The surface this binder covers is largely helical, formed by a stretch near each end of the target's chain. The target is a DUF222 domain-containing protein from Mycobacteriales, possibly a single domain of it, and the binder is a nanobody. All structures here are computed, and each change in binding is a model's estimate of interface quality, with nothing measured.

Target sequence: MSAVELLGQAQRILNEPRPDGLSSRMAAFLARQALEQLIEQRCERLGAPVAWASTRSKLVVLRSLDSEEAADSAAIAWNRLSSACHVHAFELQPSAAEVRHLCGVVASLLPA

Starting nanobody: QVQLVESGGGLVQVGGSLRLSCVVSGSVSNILGIGWYRQAPGKRREMVADIDIGGIANYAGSVKGRFTISRDNAKKTSYLQMNNVKPEDTGVYYCRLDWRGVYWGQGTQVTVSS

Here is the predicted structure of the unmutated complex.
Amino acid sequence: MSAVELLGQAQRILNEPRPDGLSSRMAAFLARQALEQLIEQRCERLGAPVAWASTRSKLVVLRSLDSEEAADSAAIAWNRLSSACHVHAFELQPSAAEVRHLCGVVASLLPA
Amino acid sequence: QVQLVESGGGLVQVGGSLRLSCVVSGSVSNILGIGWYRQAPGKRREMVADIDIGGIANYAGSVKGRFTISRDNAKKTSYLQMNNVKPEDTGVYYCRLDWRGVYWGQGTQVTVSS
Repeated sequence: MSAVELLGQAQRILNEPRPDGLSSRMAAFLARQALEQLIEQRCERLGAPVAWASTRSKLVVLRSLDSEEAADSAAIAWNRLSSACHVHAFELQPSAAEVRHLCGVVASLLPA
Repeated sequence: QVQLVESGGGLVQVGGSLRLSCVVSGSVSNILGIGWYRQAPGKRREMVADIDIGGIANYAGSVKGRFTISRDNAKKTSYLQMNNVKPEDTGVYYCRLDWRGVYWGQGTQVTVSS
């Protein structure tokens, strides 16, 4: 599933939340998956295929080869989405507004 | 600053057609989605149609087959083509932008007369 498709699904889930209260976490999973794909693809386009590396390592590579601003935005979004994904069902769920914002940051990394 | 401006509302006869436009201004790129909502007097604002970042459209059951949403990313504009309008389509139509937040326009009145 492409990053664009994942982001579209995340947006629809946020706009039509399910009664179980877990829609924001589901959207965060989709957004994080889209972000991880975009980070890897961007490293590859910059000449550094790092498919075997951790996301943390890919972000270091991205910061080295791309703009500091783009890489830092990706790193912040990935950390915030990862935190949202690891929330247990009994804990305070991430807000729809926060996850929607992070989806927008992820969308800014789509290729032109 | 992000602003949404709706246009194209007005009076239309039952069975007629109307085209609404929503222009997004400001430094906005990679829009997650654009949608149209409507509110009749004394009722809740309800979704009419939306179109996501991948171009997939969704419609309320009451308008499916009669209304068509589209977007022009270069002009940052969404269109709602309303065909075969009915009296229940009367209301204020609002543009909604899903970007890094949710943004609303001021609304445009659509009145369907018999």

Numbering runs sequentially along each chain and follows no antibody scheme. Each design is compared with the parent sequence, the best one so far. At the outset, the binder's N30 and L32 in CDR1 lie against the target's later helix, around C103 to S108. In CDR2, I53 meets target L7 and L110, and D52 forms a salt bridge with target R12. In CDR3, D98 hydrogen-bonds to target Q11 and N15. Both chains have an R100.

Introduced together into CDR2, I to W at position 56 and N to I at position 58 give a much lower predicted affinity. Both original residues only graze target R12, and the variant has no reliably modelled pose. A bulky ring or a lost polar group may suit this charged neighborhood poorly.

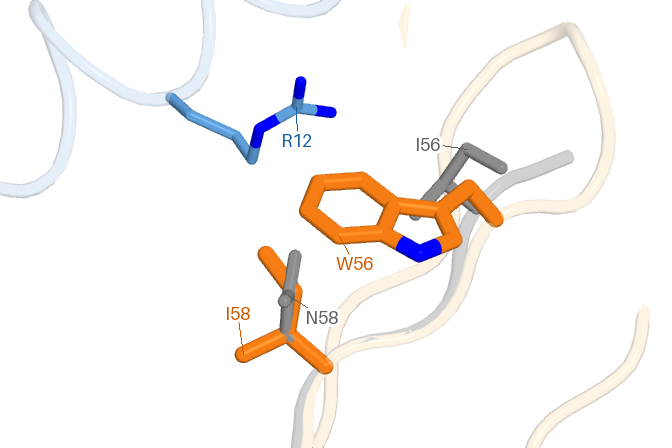
I to W at 56 and N to I at 58 near target R12, overlaid on the parent's pose, with old side chains gray, new ones orange and target residues blue. Each close-up shows one of several predicted models, with close polar atoms joined by dashes; some don't hold up in repeat predictions, and the text doesn't count them.

For G to A at position 33, D to Y at position 52 and N to S at position 58, the affinity prediction is an improvement. Y52 gives up the salt bridge but spreads across target G8, Q11, R12 and N15 and hydrogen-bonds to E16, as does S58. A33 touches the target only lightly. Broader coverage of the helix plausibly outweighs the lost charge pair and some lost CDR3 contacts, though no substitution can be credited alone. All three are carried forward.

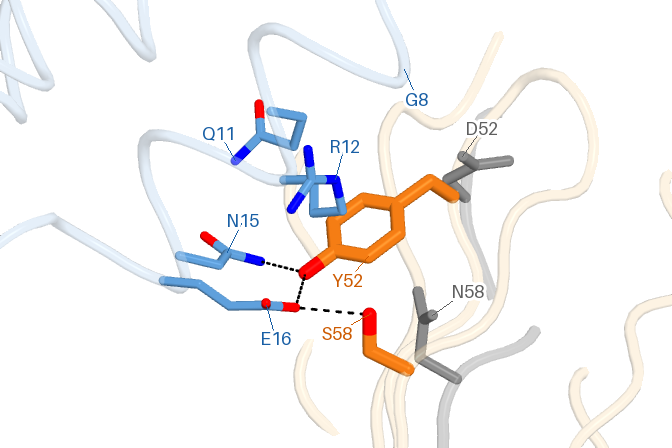
D to Y at 52 and N to S at 58, with target G8, Q11, R12, N15 and E16.

Y to R at position 52 with R to K at position 96 may render the binder far less potent than the parent sequence. The modelled pose shifts: R52 leaves the tyrosine's patch for target R18, D20 and M26, while K96 makes no lasting contact. Placing a positive charge beside target R12 may be what displaces the binder.

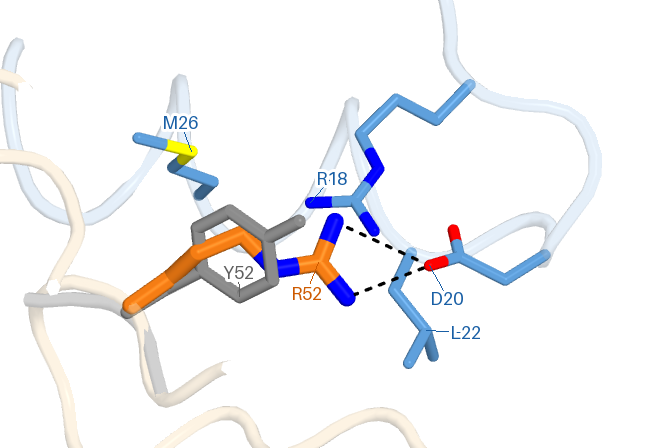
Y to R at 52 with target R18, D20, L22 and M26, the parent overlaid on the new pose.

The thing to know about I to V at position 53, G to A at position 54 and R to P at position 96 is that together they greatly weaken the predicted interaction. No dependable pose emerges. Valine shortens a side chain resting on target L7, alanine adds bulk near V4, and proline constrains the base of CDR3, so several causes are possible.

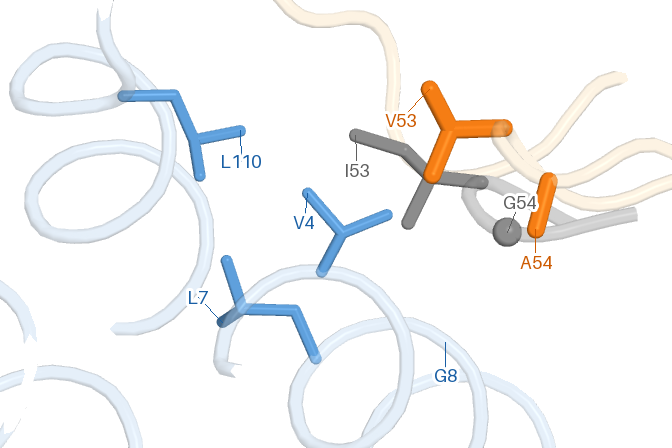
I to V at 53 and G to A at 54, overlaid on the parent's pose, with target V4, L7, G8 and L110.

Relative to the parent sequence, S to R at position 29 makes a better predicted binder. The serine has no stable contact, whereas arginine reaches the backbone of target S108 and L110 and forms hydrogen bonds there. Helix ends often expose carbonyl oxygens that suit such a donor. Binder D98 also regains its hydrogen bond to target Q11, and R29 is kept.

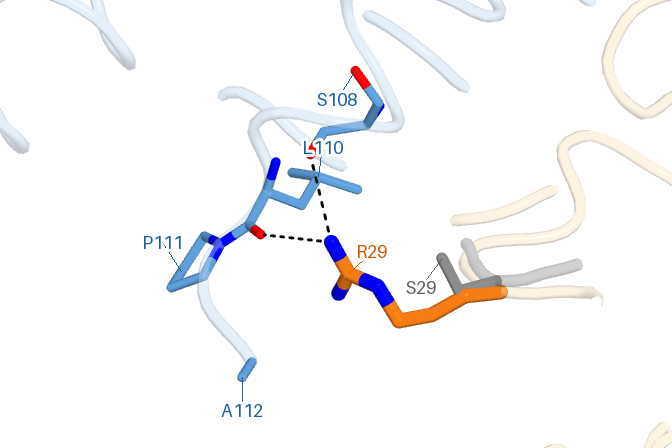
S to R at 29, with target S108, L110, P111 and A112.

L to I at position 32 and I to L at position 53, introduced together, severely compromise the computed affinity. In the parent, L32 nestles among target L7, Q11, C103 and A107, and I53 rests against V4 and L7. The variant finds no convincing pose. Both substitutions preserve size and hydrophobicity, which suggests that branching matters at one or both sites.

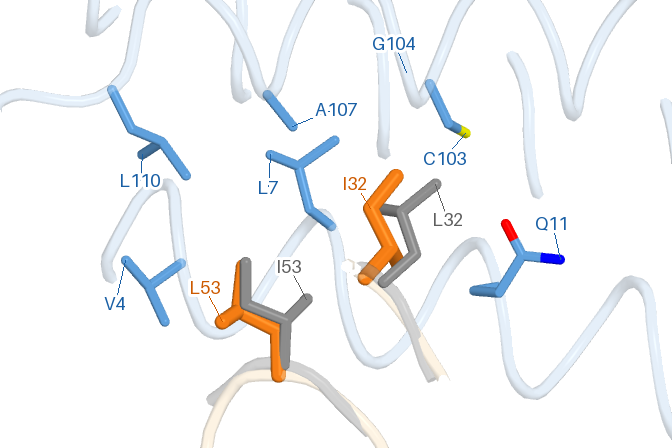
L to I at 32 and I to L at 53, with target V4, L7, Q11, C103, G104, A107 and L110.

With A to G at position 33, Y to D at position 52 and I to V at position 56, the affinity forecast is a decline. D52 recovers the salt bridge with target R12 but covers less of the helix, and V56 loses the isoleucine's contact with Q9. Binder L32 also slips off target L7 and A107, and S58 lets go of E16. The charge pair apparently cannot repay these losses.

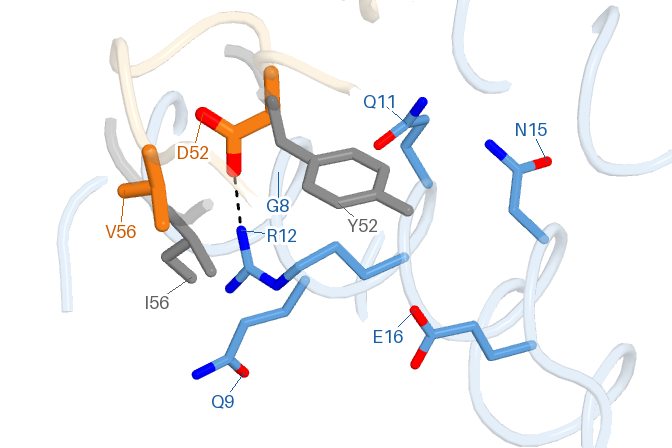
Y to D at 52 and I to V at 56, with target G8, Q9, Q11, R12, N15 and E16.

On its own, I to V at position 53 may leave the binder far less potent, with no trustworthy pose in the model. Valine is just one carbon smaller, so the fit against target V4 and L7 seems to need the isoleucine's reach. This substitution could be enough to explain the earlier loss in the design that included it.

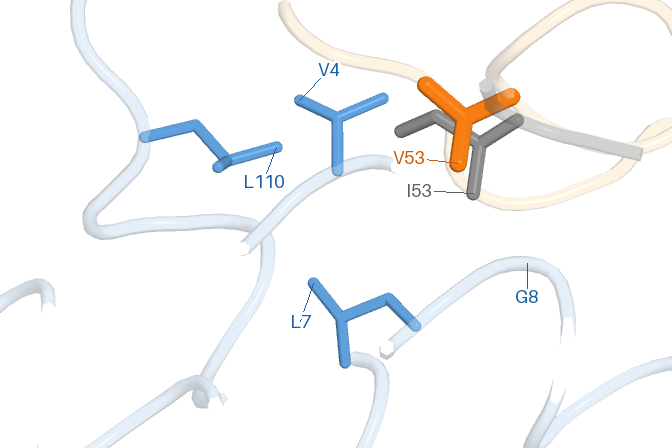
I to V at 53, with target V4, L7, G8 and L110.

What matters about G to D at position 54 with I to T at position 56 is that the pair strengthens the predicted interaction. D54 lies against target V4 and E5, where glycine hardly reached V4, and T56 trades contact with Q9 for a hydrogen bond to R12. The binder's R100 gains a hydrogen bond to target S108, while Y52 loses G8, N15 and E16. An acid beside E5 is no obvious match, so the benefit may come from added contact or the threonine hydroxyl. Both substitutions enter the parent sequence.

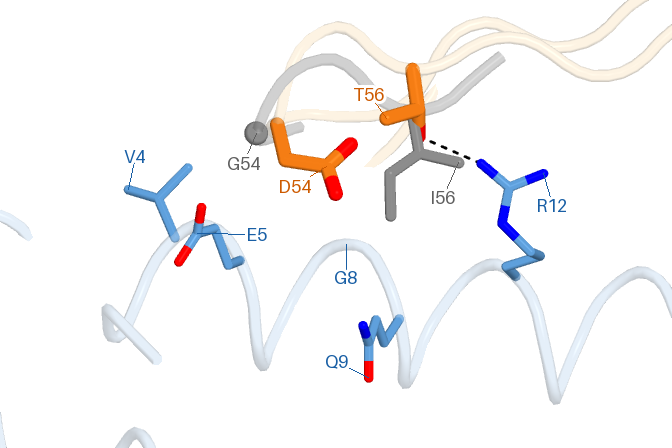
G to D at 54 and I to T at 56, with target V4, E5, G8, Q9 and R12.

Against this parent, A to I at position 57, R to Y at position 96 and G to I at position 101 make a much poorer predicted binder. Neither isoleucine holds a target contact. Y96 hydrogen-bonds to target N15 and removes a positive charge near the target's R100, yet binder L32 loses L7 and A107, and I53 loses V4. That loosened hydrophobic contact may be the cost.

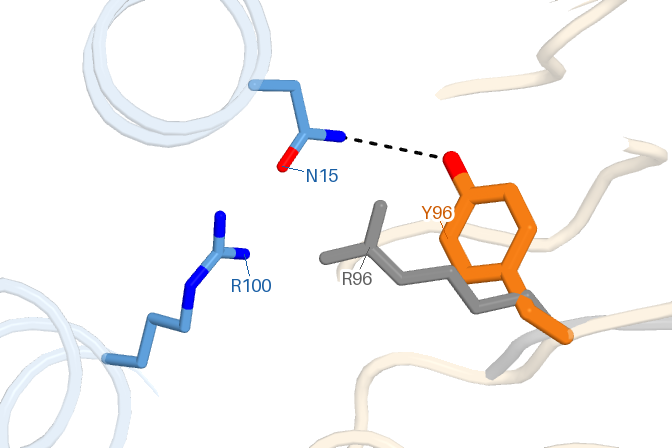
R to Y at 96, with target N15 and R100.

Introducing Y to T at position 52 and D to Q at position 98 lowers the expected affinity. T52 still touches the helix, at target G8, and hydrogen-bonds to R12. Q98, however, only brushes the target, where the aspartate had hydrogen bonds to Q11 and N15 and a salt bridge with the target's R100. Losing the carboxylate is a plausible cause, although the tyrosine goes too.

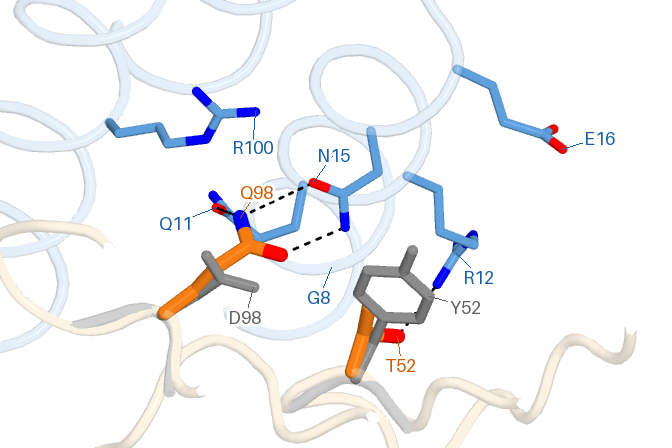
Y to T at 52 and D to Q at 98, with target G8, Q11, R12, N15, E16 and R100.

For W to L at position 99, the affinity prediction shows no real departure from the parent sequence, which stays in place. The tryptophan has no consistent contact, and leucine merely skims target R100 and G104. Neighboring CDR3 residues gain contacts without evident benefit, so this side chain appears peripheral.

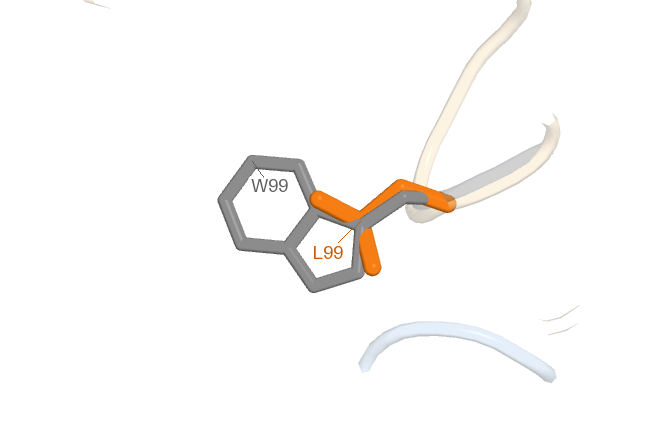
W to L at 99, with no target residue close enough to be drawn.

L to S at position 32 with D to N at position 54 may make the binder much less potent. In the model, S32 hydrogen-bonds to target Q11 and N54 to E5, but the leucine's nonpolar contacts disappear and binder N30 loses its hold on target A107. New hydrogen bonds seem a poor exchange for a side chain that spans both helices.

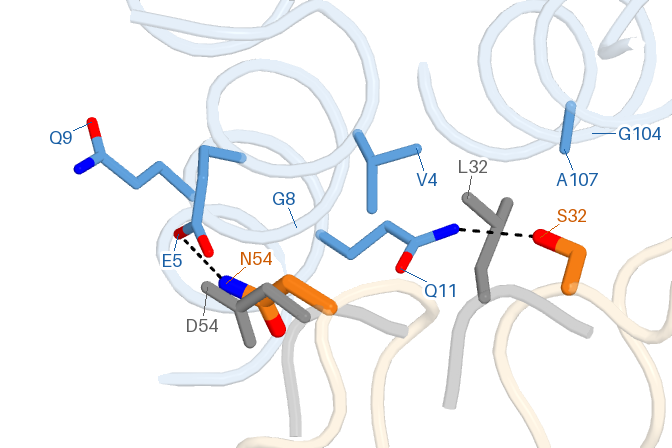
L to S at 32 and D to N at 54, with target V4, E5, G8, Q9, Q11, G104 and A107.

The point about R to K at position 29 is that it leaves the predicted interaction essentially alone. In the current parent, arginine only grazes target S108, and lysine makes no lasting contact. The earlier backbone hydrogen bonds have already faded, which may explain the tolerance. The parent keeps R29.

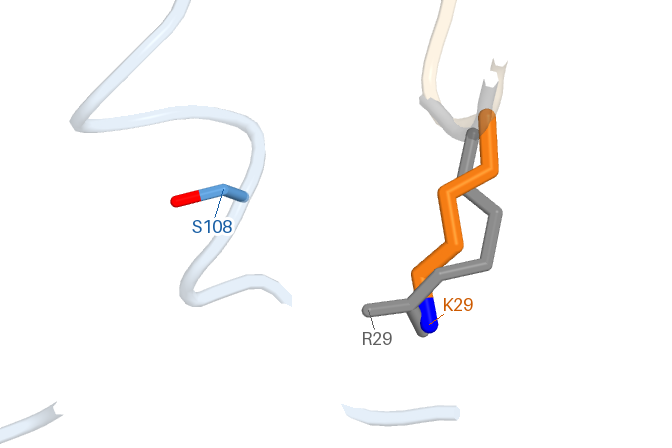
R to K at 29, with target S108.

Compared with the parent sequence, Y to D at position 52 and T to I at position 56 make a far poorer predicted binder, lacking a credible pose. The substitutions remove the ring against target Q11 and R12 and the hydroxyl bonded to R12. Both restore starting residues, so context evidently matters; perhaps D52 is less welcome with the binder's D54 nearby.

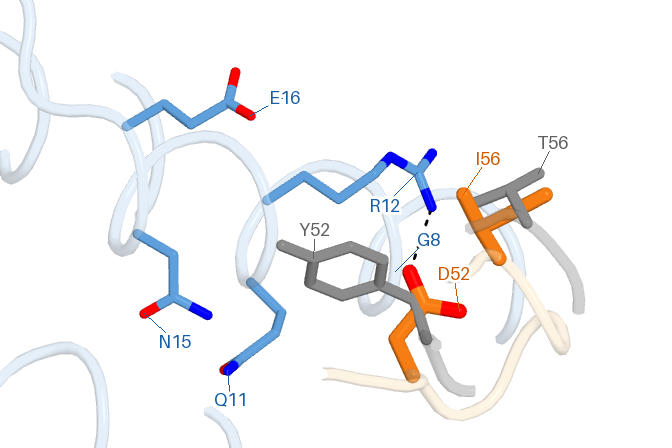
Y to D at 52 and T to I at 56, with target G8, Q11, R12, N15 and E16.

Brought in together, L to F at position 32, Y to L at position 52 and A to P at position 57 sharply reduce the modelled affinity. The pose shifts. F32 stays against target Q11, C103 and A107 but loses L7, L52 keeps only Q11, and P57 makes no stable contact. The phenyl ring may be too large for its site, or proline may distort CDR2.

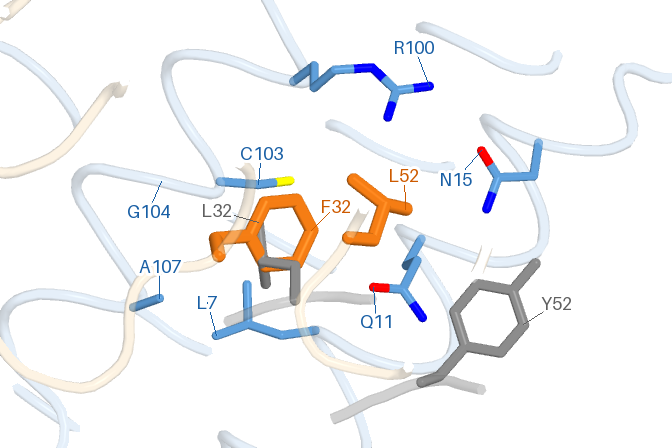
L to F at 32 and Y to L at 52, with target L7, Q11, N15, R100, C103, G104 and A107.

For I to H at position 53 with T to S at position 56, the affinity forecast is a steep decline. S56 preserves the hydrogen bond to target R12, but H53 leaves L7 for V4 and E5. The binder shifts, taking its N30 away from target A107. Suspicion falls on the polar ring replacing a closely fitted aliphatic side chain.

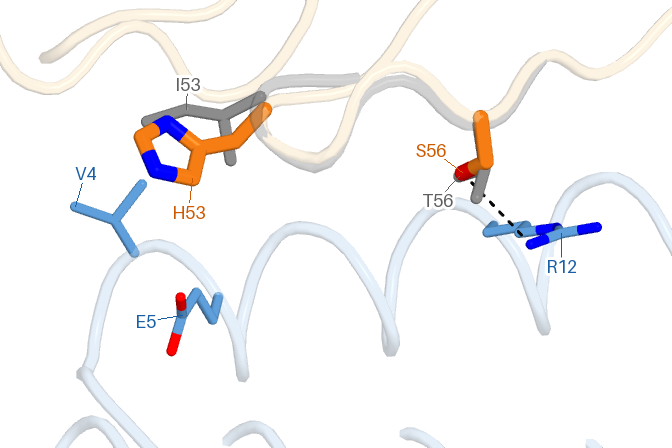
I to H at 53 and T to S at 56, with target V4, E5 and R12, the parent overlaid on the new pose.

L to D at position 32 and R to V at position 100 may render the binder far less potent, and the model settles on no reliable pose. Aspartate would put a charge in the largely nonpolar site beside target L7 and A107, where shedding water is costly. Valine removes the arginine that lies along target G104 and hydrogen-bonds to S108. Either could be responsible.

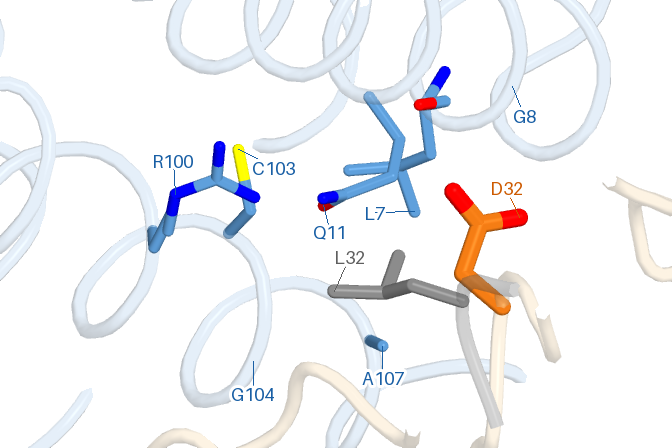
L to D at 32, overlaid on the parent's pose, with target L7, G8, Q11, R100, C103, G104 and A107.

The thing to know about R to Y at position 96 alone is that it greatly weakens the predicted interaction. Tyrosine again removes the like-charge pairing with the target's R100 and hydrogen-bonds to N15. However, binder D98 loses its own bond to N15, V102 leaves the target's R100, and D54 leaves E5. The arginine may help position CDR3, so an apparent charge clash is not necessarily worth removing.

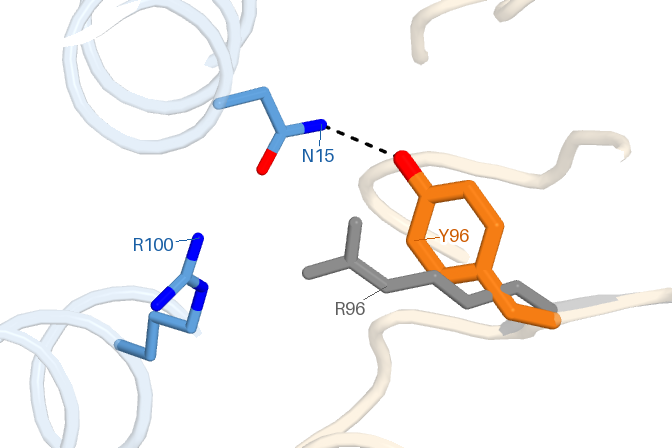
R to Y at 96, with target N15 and R100.

The best design overall carries S to R at position 29, G to A at 33, D to Y at 52, G to D at 54, I to T at 56 and N to S at 58. It is predicted to bind far better than the starting nanobody, with a confidently modelled interface.

Final sequence: QVQLVESGGGLVQVGGSLRLSCVVSGSVRNILAIGWYRQAPGKRREMVADIYIDGTASYAGSVKGRFTISRDNAKKTSYLQMNNVKPEDTGVYYCRLDWRGVYWGQGTQVTVSS

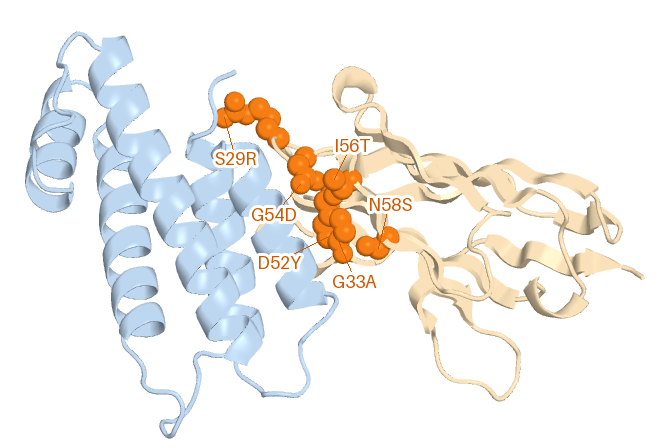
The final complex, with the target pale blue, the binder pale orange and side chains that differ from the start as orange spheres.

The predictions favor a binder with a precisely shaped aliphatic center: leucine at 32 among target L7, Q11, C103 and A107, and isoleucine at 53 against V4 and L7. Every design altering either fares much worse, although only valine at 53 is tested alone.

Around that center, they favor tyrosine at binder position 52 across target Q11 and R12, aspartate at 54 beside V4 and E5, and small hydroxyl side chains at 56 and 58 for R12 and E16, all preferences drawn from combined substitutions. In CDR3, they support keeping aspartate at 98 for target Q11, N15 and R100, along with arginine at 96. The binder's N30 and R100 supply hydrogen bonds at target A107 and S108. Position 29 accepts arginine or lysine, and position 99 tryptophan or leucine. The changes to avoid, on these predictions, are reshaping or adding polarity to the aliphatic center, putting a charge at 52, and gaining a new hydrogen bond at the expense of the surrounding fit.